# Fitting a Nanobody to the Ribosomal Protein bS6

The target is bS6, a protein of the small ribosomal subunit in bacteria, here from Eubacteriales; the chain shown may be one domain of it.

Target sequence: MANQYQLITVLNPANGEEAVNSLIESIKSKIESGATIDALDNLGTKHLAYEINDQREGLYLKVVYTADSEFPKEIERVLNITDGVLRYLTVRVSE

The binder is a nanobody, a single antibody domain that grips its target mostly through three loops, CDR1, CDR2 and CDR3.

Starting binder sequence: QVQLQESGGGSVQAGGSLRLSCVASGSSDIVLDEDWYRQAPGKQRELVAGIHFNGDTKYGDFVKGRFTISRDNAKNTVYLQMDSLKPEDTAVYYCAAEYLSRSNTFENYWGHGTQVTVSS

In silico complex, binder last:
């Protein structure tokens, strides 16, 4: 049974624009391996209310995707071990 | 349009406790941060506690372990448990939140404030 999810990720921009764009493409590819991406929005870099791993800025990436109910845990597991991912949150879209 | 409503303020003796609540209503936008600020007469507004969307918390230095922020997502409510209150904690306490709207804009909302008065 497929559901729609919103994934918000906060990415570390410190290694530069080329590095963060490569990270975005990597995350996109990982999601596409098990889901259909409905939208992908780079929301830009903003100041973090709280310091994360000594970083005070983060690039916010929003991905809306459709997947089986098991996939969000799988992608979150991957994000947990992905360098440059500071934080993430998945919210199931309600109709 | 998000609306934030604080409650739980009041008067208490020094050493006492209060629990503030902040109930959010309105849009189903994504909540990024929820914070408690305070402002005493003649002073600037200062951060008391904050909670990030992943659950991480932060406290102002003056808190020194006396206050605890928490969130109940089912009730769309953020709490501030205040223990070991001192007269210096007397202030108006404000709930604030940052949201990511459906149109991908970052929006900030403030409640009206609730008075906390700690007598010696």
């Amino acid at each position: 049974m497929a559901n729609q999810y919103q994934l918000i990720t906060v990415l570390n921009p410190a290694n530069g624009e080329e590095a963060v764009n490569s990270l975005i493409e990597s995350i996109k590819s990982k999601i596409e391996s098990g889901a259909t991406i409905d939208a992908l929005d780079n929301l830009g870099t903003k100041h973090l209310a709280y310091e994360i791993n000594d970083q005070r800025e983060g690039l916010y990436l929003k991905v809306v995707y459709t997947a089986d109910s098991e996939f969000p845990k799988e992608i979150e597991r991957v994000l947990n071990i992905t360098d440059g991912v500071l934080r993430y949150l998945t919210v199931r879209v309600s109709e | 349009q998000v609306q934030l409503q604080e409650s739980g303020g009041g008067s208490v003796q020094a050493g006492g406790s209060l629990r503030l609540s902040c109930v959010a209503s309105g849009s189903s936008d994504i909540v990024l941060d929820e914070d408690w600020y305070r402002q005493a007469p003649g002073k600037q507004r200062e951060l008391v506690a904050g909670i990030h969307f992943n659950g991480d918390t932060k406290y102002g230095d003056f808190v020194k372990g006396r206050f605890t922020i928490s969130r109940d997502n089912a009730k769309n409510t953020v709490y501030l448990q205040m223990d070991s209150l001192k007269p210096e904690d007397t202030a108006v306490y404000y709930c604030a939140a940052e949201y990511l709207s459906r149109s991908n804009t970052f929006e900030n909302y403030w409640g009206h404030g609730t008075q906390v008065t700690v007598s010696s």

Residues are numbered sequentially along each chain, not by an antibody scheme.

The site on the target is mostly strand. One part is greasy, with Ile8, Val10, Leu43, Leu89 and Val91. Around it lie the aromatic Tyr50, Tyr60 and Tyr88, the positive Lys46, Lys62 and Arg87, and the negative Asp41.

In the starting binder, CDR1 and CDR2 covered the side of the site with Ile8, Tyr50, Arg87 and Leu89, while CDR3 covered Asp41, Leu43, Lys46, Tyr60 and Lys62. The structures are computed, and each reported effect rests on a structure prediction model's rating of the interface, not on a measurement.

## Asp35→Asn, Asp56→Asn and Phe106→Val

When it came to Asp35→Asn, Asp56→Asn and Phe106→Val together, binding to the target was predicted to get worse, so the starting binder remained the running best. In that binder, Asp35 in CDR1 hydrogen-bonded to target Tyr50, Asp56 in CDR2 formed a salt bridge with target Arg87, and Phe106 in CDR3 lay against target Leu43, Lys46 and Tyr60. The model could not place the new side chains reliably. Losing the charge that paired with Arg87 and shrinking an aromatic ring may both have hurt, but the variant cannot separate them.

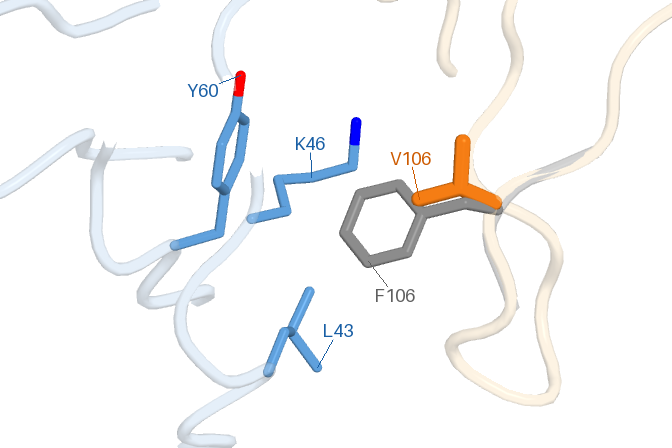
Binder Phe106→Val laid onto the earlier design's pose, with the old side chain in gray, the new one in orange and target Leu43, Lys46 and Tyr60 in blue. In every panel, a dashed line is a polar contact in that particular model; only those that persist from model to model count as bonds in the text.

## His52→Glu, Phe53→Met and Phe106→Trp

The predicted outcome for His52→Glu, Phe53→Met and Phe106→Trp, with the running best as the point of comparison, was a loss, and the set was dropped. In CDR2, His52 had touched target Tyr50 and Arg87, and Phe53 had covered Val10, Tyr88 and Leu89. Phe106 had its place over Leu43, Lys46 and Tyr60. No trustworthy contacts were modelled for the replacements. Tryptophan is aromatic but bulkier than phenylalanine, so size may have been a problem at 106, though any of the three mutations could be responsible.

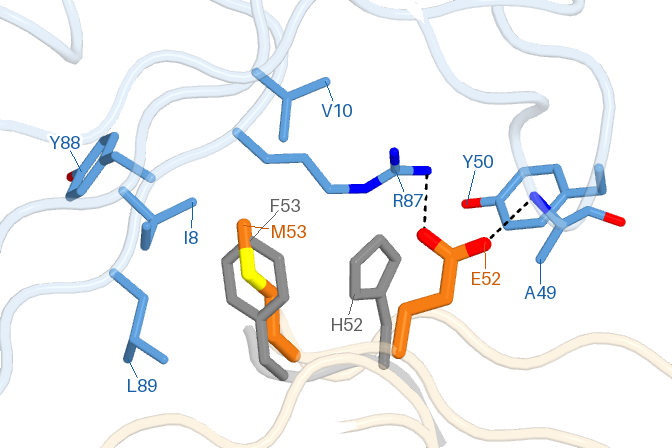
Binder Phe53→Met and His52→Glu near target Ile8, Val10, Ala49, Tyr50, Arg87, Tyr88 and Leu89.

## Gly50→His, Ile51→Ser and Phe106→Leu

With Gly50→His, Ile51→Ser and Phe106→Leu, the binder was expected to bind less tightly, and the running best stood. Gly50 and Ile51, both in CDR2, had made only marginal contact with target Tyr50, whereas Phe106 had a full set of neighbors in Leu43, Lys46 and Tyr60. The new arrangement was too uncertain to read. Leucine is greasy but lacks an aromatic ring, which may have mattered at 106; the other two mutations remain possible causes.

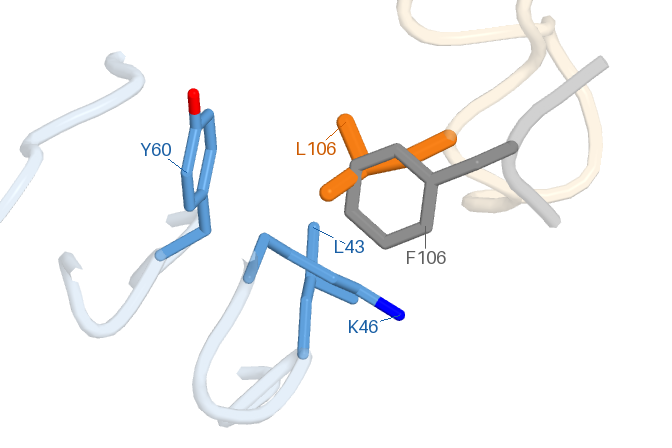
Binder Phe106→Leu beside target Leu43, Lys46 and Tyr60.

## Asn104→Asp

When it came to Asn104→Asp, binding to the target was predicted to get worse, and the mutation was not kept. Asn104 in CDR3 had hydrogen-bonded to target Asp41 and Lys62 and rested against Leu43. The model offered no dependable position for the aspartate. Because this was a single mutation, the predicted loss belongs to it. A likely reason is that a negative side chain is repelled by the like charge of Asp41, even with positive Lys62 nearby.

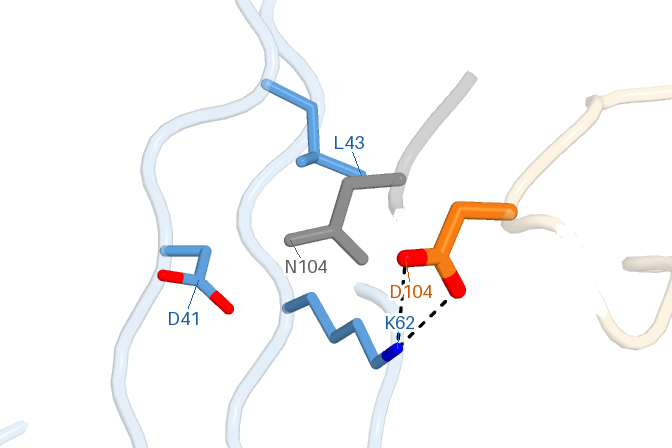
Binder Asn104→Asp facing target Asp41, Leu43 and Lys62.

## Asn54→Gly

The predicted outcome for Asn54→Gly, compared with the running best, was a gain, and this variant became the new running best. Asn54 in CDR2 had hydrogen-bonded to target Arg87 and lain against it; Gly54 made only faint contact there. Elsewhere, binder Ile30 picked up target Val91. The lost hydrogen bond does not explain a gain. Perhaps the smaller residue let the surrounding loop settle better, but the contacts do not prove it.

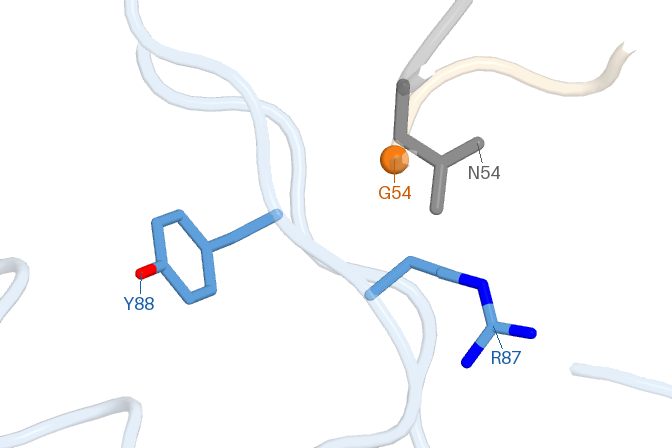
Binder Asn54→Gly near target Arg87 and Tyr88.

## Phe53→Asn and Lys58→Gly

With Phe53→Asn and Lys58→Gly, the binder was expected to bind more tightly, and the pair was carried forward. Phe53 had by then covered target Val10, Tyr60, Arg87, Tyr88 and Leu89; Asn53 kept only Leu89. Lys58, also in CDR2, had lain against Tyr50, and Gly58 just grazed it. In exchange, binder Asp33 in CDR1 gained a hydrogen bond to Tyr50 and a salt bridge with Arg87, and binder Leu47, in the framework, reached Tyr50. Removing the positive lysine may have favored those new contacts, but the two mutations were never separated.

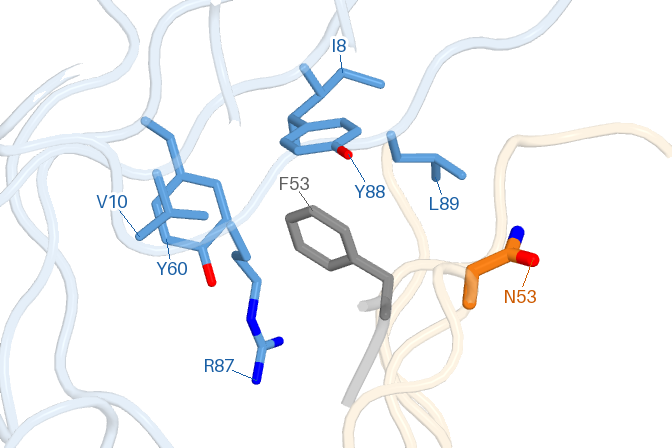
Binder Phe53→Asn with target Ile8, Val10, Tyr60, Arg87, Tyr88 and Leu89.

## Asp33→Glu

When it came to Asp33→Glu, binding to the target was predicted to stay about where it was, so aspartate was retained. Asp33 had hydrogen-bonded to target Tyr50 and paired with Arg87. Glu33 lost both and only skimmed Ala49 and Tyr50, while the backbone of binder His52 lost its hydrogen bond to Tyr50. Those losses would suggest a weaker binder, and the contacts do not show what made up for them.

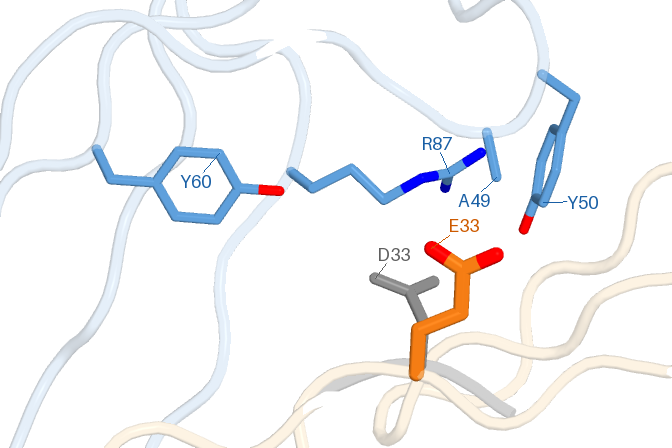
Binder Asp33→Glu near target Ala49, Tyr50, Tyr60 and Arg87.

## His52→Phe

The predicted outcome for His52→Phe, set against the running best, was a gain, and phenylalanine was carried forward. His52 had touched target Arg87, with its backbone hydrogen-bonded to Tyr50. Phe52 kept both contacts and added Tyr88 and Leu89. A greasy aromatic ring suits that pair of neighbors, which probably accounts for the improvement.

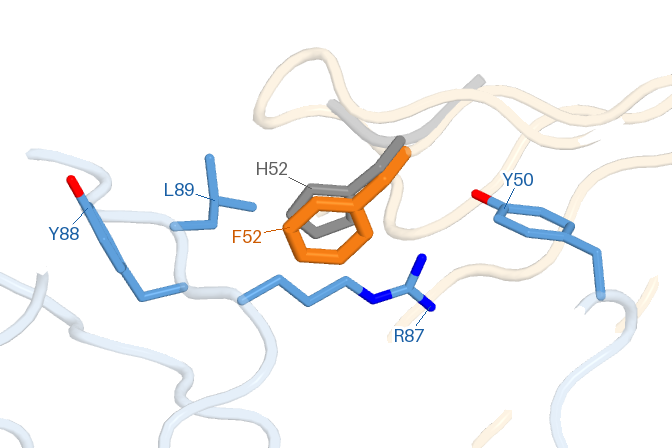
Binder His52→Phe beside target Tyr50, Arg87, Tyr88 and Leu89.

## Val31→Leu, Asp33→Glu and Asn53→Met

With Val31→Leu, Asp33→Glu and Asn53→Met, the binder was expected to bind more tightly, and all three were carried forward. Position 31 in CDR1 grazed target Leu89 before and after. Glu33 kept the salt bridge with Arg87 but not the hydrogen bond to Tyr50. Met53 stayed against Leu89, and the backbone of binder Asp56 gained a hydrogen bond to Tyr50. Methionine is greasier than asparagine and so a natural partner for Leu89, but the gain belongs to the set. Asp33→Glu alone had been neutral when Asn53 was present.

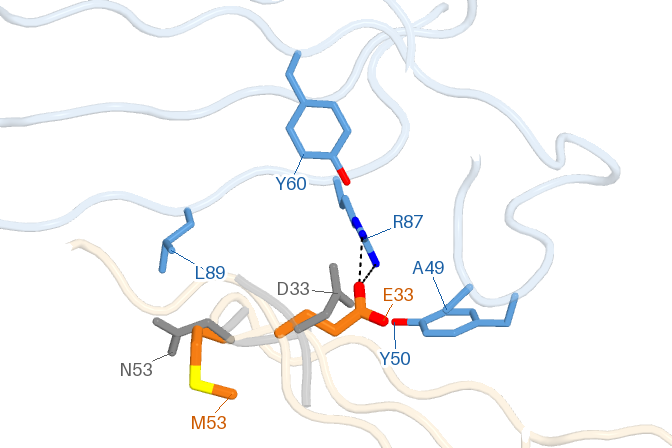
Binder Asp33→Glu and Asn53→Met near target Ala49, Tyr50, Tyr60, Arg87 and Leu89.

## Ile30→Thr and Gly58→Lys

When it came to Ile30→Thr and Gly58→Lys, binding to the target was predicted to get far worse, and neither was kept. Ile30 in CDR1 had lain against target Gln6; Thr30 hydrogen-bonded to Gln6 and touched Ile8. Lys58 regained Tyr50, and binder Met53 and Leu100 both reached Ile8. Against these gains, binder Glu33 lost its salt bridge with Arg87, Leu47 lost Ala49 and Phe52 lost Tyr88. The positive lysine may have competed with Arg87 for Glu33, though the pair leaves the blame shared.

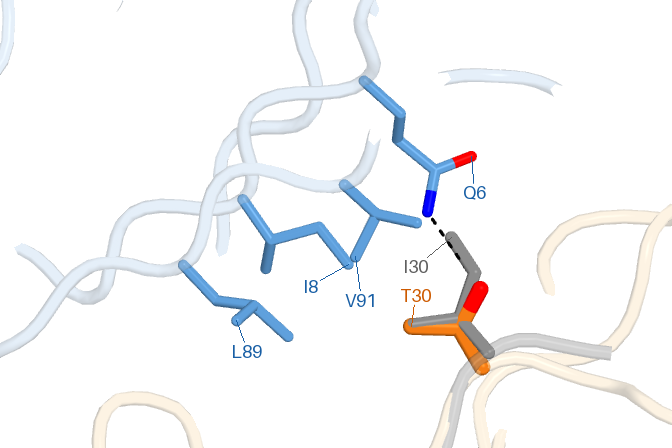
Binder Ile30→Thr near target Gln6, Ile8, Leu89 and Val91.

## Asp35→Glu

The predicted outcome for Asp35→Glu, with the running best as the point of comparison, was a wash, and aspartate stayed. In the running best, Asp35 only grazed target Ala49. The longer glutamate made fuller contact with it, and binder Glu33 gained a hydrogen bond to Tyr50. Neither brought a predicted benefit, perhaps because a charged side chain gains little from a small, nonpolar alanine.

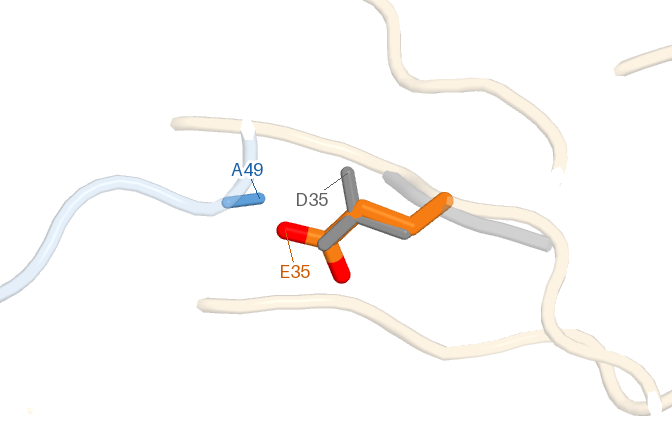
Binder Asp35→Glu beside target Ala49.

## Arg102→Tyr

With Arg102→Tyr, the binder was expected to bind about as tightly as before, and arginine was retained. Arg102 in CDR3 had no lasting contact with the target, and Tyr102 merely brushed Lys62. With so little touching before or after, a neutral result is unsurprising.

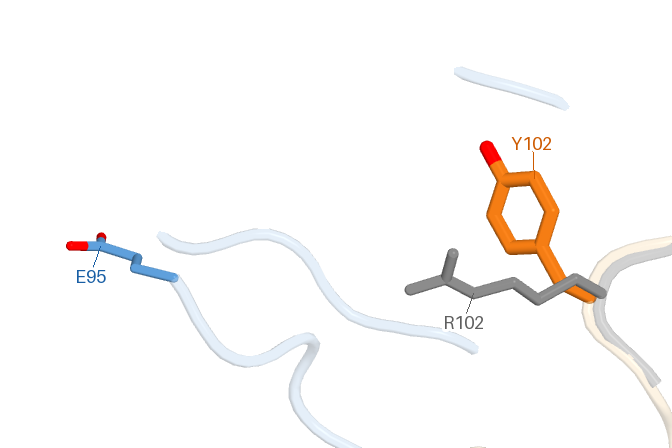
Binder Arg102→Tyr with target Glu95.

## Glu33→Gln, Gly54→Leu and Phe106→Asp

When it came to Glu33→Gln, Gly54→Leu and Phe106→Asp, binding to the target was predicted to get far worse, and the set was rejected. Glu33 had paired with target Arg87, Gly54 had skimmed Tyr88 and Leu89, and Phe106 had covered Leu43, Lys46 and Tyr60. The new contacts could not be modelled with confidence. Glutamine lacks the charge to pair with Arg87, and aspartate is a poor match for Leu43; either could have contributed, as could the bulk added at 54.

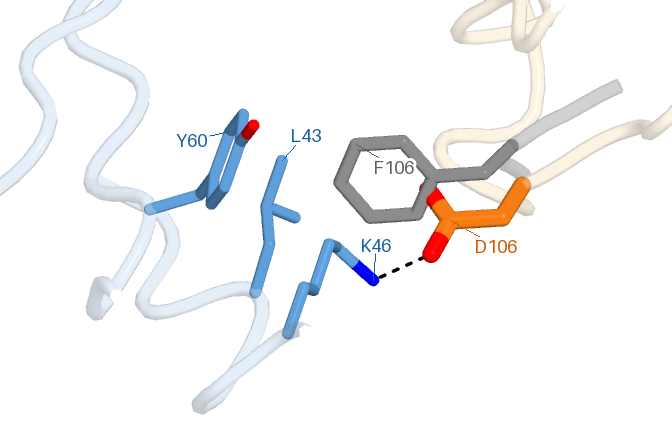
Binder Phe106→Asp facing target Leu43, Lys46 and Tyr60.

## Ile30→Thr and Phe52→Gly

The predicted outcome for Ile30→Thr and Phe52→Gly, measured against the running best, was a loss, and both were dropped. Thr30 again hydrogen-bonded to target Gln6 and touched Ile8, which binder Leu100 also reached. Gly52 kept only a backbone hydrogen bond to Tyr50, where Phe52 had covered Arg87, Tyr88 and Leu89. Losing that aromatic side chain is a plausible cause, although Ile30→Thr was present too.

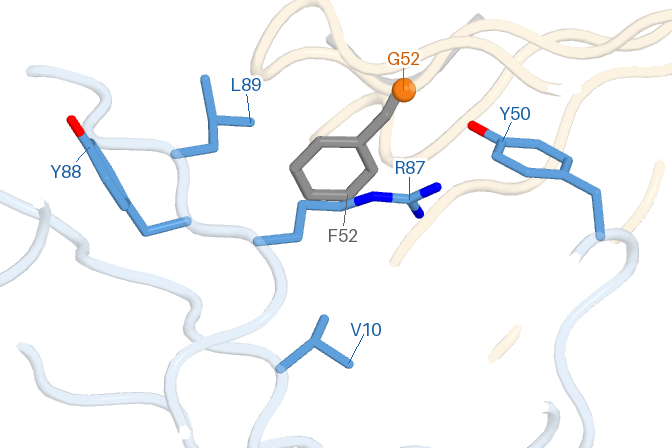
Binder Phe52→Gly near target Val10, Tyr50, Arg87, Tyr88 and Leu89.

## Gly58→Phe and Phe106→Asp

With Gly58→Phe and Phe106→Asp, the binder was expected to bind far less tightly, and the running best was unchanged. Phe58 gained target Ala49 and Tyr50, and Asp106 formed a salt bridge with Lys46 but gave up Leu43 and Tyr60. The whole binder also shifted: Met53 reached Ile8, while Leu32 lost Ile8, Glu33 lost Arg87 and Leu47 lost Ala49. One new charge pair probably could not repay the greasy contact lost at 106, but the bulky Phe58 may share the blame.

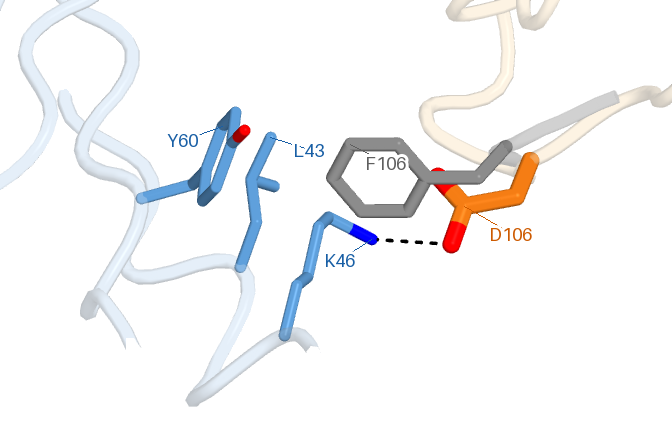
Binder Phe106→Asp with target Leu43, Lys46 and Tyr60.

## Glu33→Lys

When it came to Glu33→Lys, binding to the target was predicted to get far worse, and glutamate stayed. Its salt bridge with target Arg87 vanished, and Lys33 found no stable partner. Binder Ile30 gained Val91 and Phe52 gained Tyr50, but Leu32 lost Ile8 and Leu47 lost both Ala49 and Tyr50. This single mutation put a positive charge where a negative one had faced Arg87, so repulsion is the likely reason.

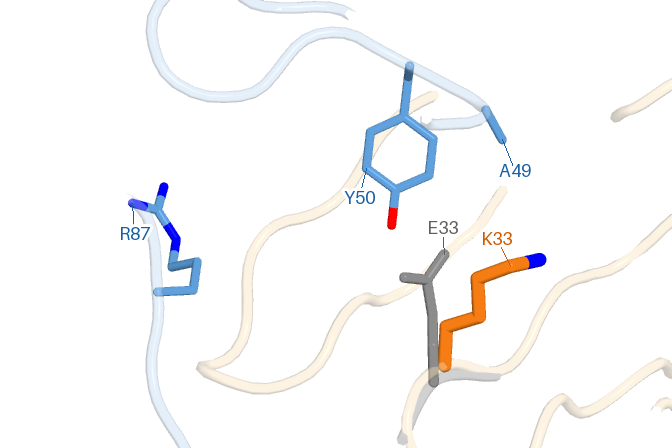
Binder Glu33→Lys near target Ala49, Tyr50 and Arg87.

## Asp35→Leu

The predicted outcome for Asp35→Leu, relative to the running best, was a wash, and aspartate stayed. Leu35 skimmed target Ala49 and Tyr50, little more than Asp35 had done. Binder Glu33 gained contact and a hydrogen bond with Tyr50, while the backbone of Asp56 lost its own. These modest changes may simply have offset one another.

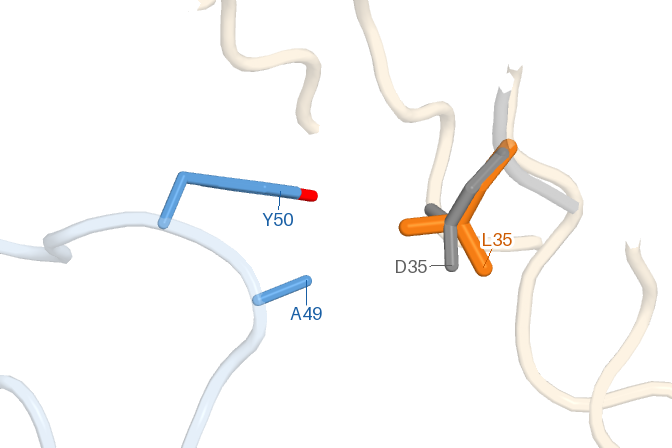
Binder Asp35→Leu beside target Ala49 and Tyr50.

## Ile30→Thr, Phe52→Gly and Arg102→Tyr

With Ile30→Thr, Phe52→Gly and Arg102→Tyr, the binder was expected to bind less tightly, and none was kept. Thr30 hydrogen-bonded to target Gln6 and touched Ile8, as did binder Leu100. Gly52 held only its backbone hydrogen bond to Tyr50, and Tyr102 brushed Lys62. Since Arg102→Tyr alone had been neutral, the loss more likely came from the other two, with the missing Phe52 ring a reasonable suspect.

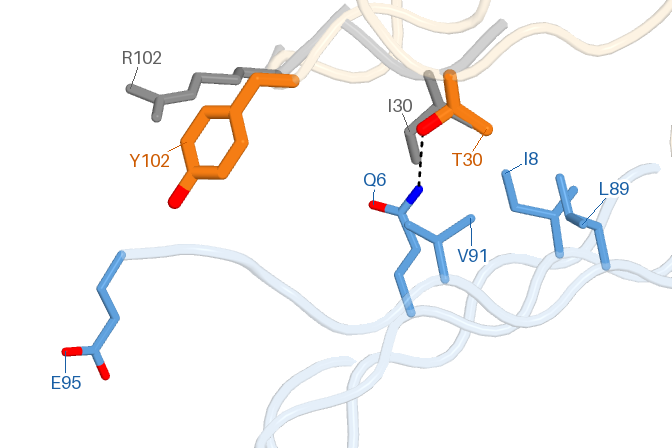
Binder Ile30→Thr and Arg102→Tyr near target Gln6, Ile8, Leu89, Val91 and Glu95.

## The Best Design

The overall best was the variant that brought in Leu31, Glu33 and Met53, on top of Phe52, Gly54 and Gly58. It was predicted to bind far better than the starting binder.

Final binder sequence: QVQLQESGGGSVQAGGSLRLSCVASGSSDILLEEDWYRQAPGKQRELVAGIFMGGDTGYGDFVKGRFTISRDNAKNTVYLQMDSLKPEDTAVYYCAAEYLSRSNTFENYWGHGTQVTVSS

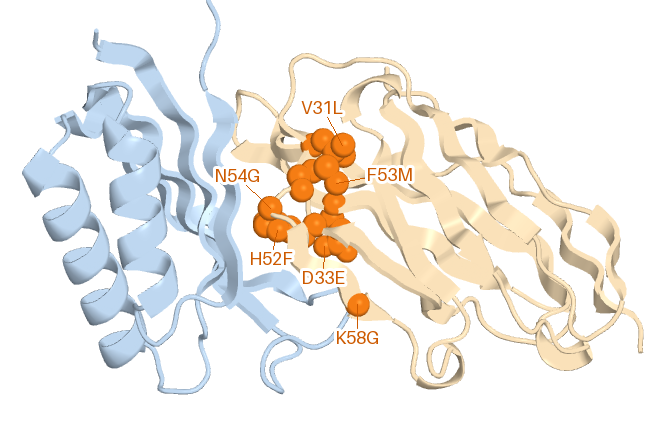
The whole final complex, with the target in pale blue, the binder in pale orange and the side chains that differ from the start as orange spheres.

## What This Target Wants from a Binder

The predictions favor a negative side chain at binder position 33, facing target Arg87. Aspartate and glutamate rated alike when swapped alone, while lysine was far worse. At 52 they favor an aromatic, greasy phenylalanine over Arg87, Tyr88 and Leu89. It beat histidine directly; glycine and glutamate fared worse, but only in company.

Position 54 favored glycine over asparagine. Glycine at 58 came with a gain, and lysine or phenylalanine there with large losses, but always alongside other mutations. Position 53 is less settled: methionine sat in the best design, yet also in an early set that lost.

In CDR3, Asn104 should stay, since aspartate alone was predicted to hurt. Phe106 appears valuable over Leu43, Lys46 and Tyr60: valine, leucine, tryptophan and aspartate all appeared in losing sets, though never alone. Glu98, paired with Lys46, and Leu100, against Leu43, were never varied, so their worth is only presumed. Ile30 is also best kept, as threonine appeared only in losing sets.

Positions 35 and 102 offered little: single mutations there were neutral. Above all, the predictions advise against placing positive charge opposite Arg87, or trading the greasy ring at 106 for a charge. They also warn against counting contacts alone, because some variants gained contacts and still lost ground.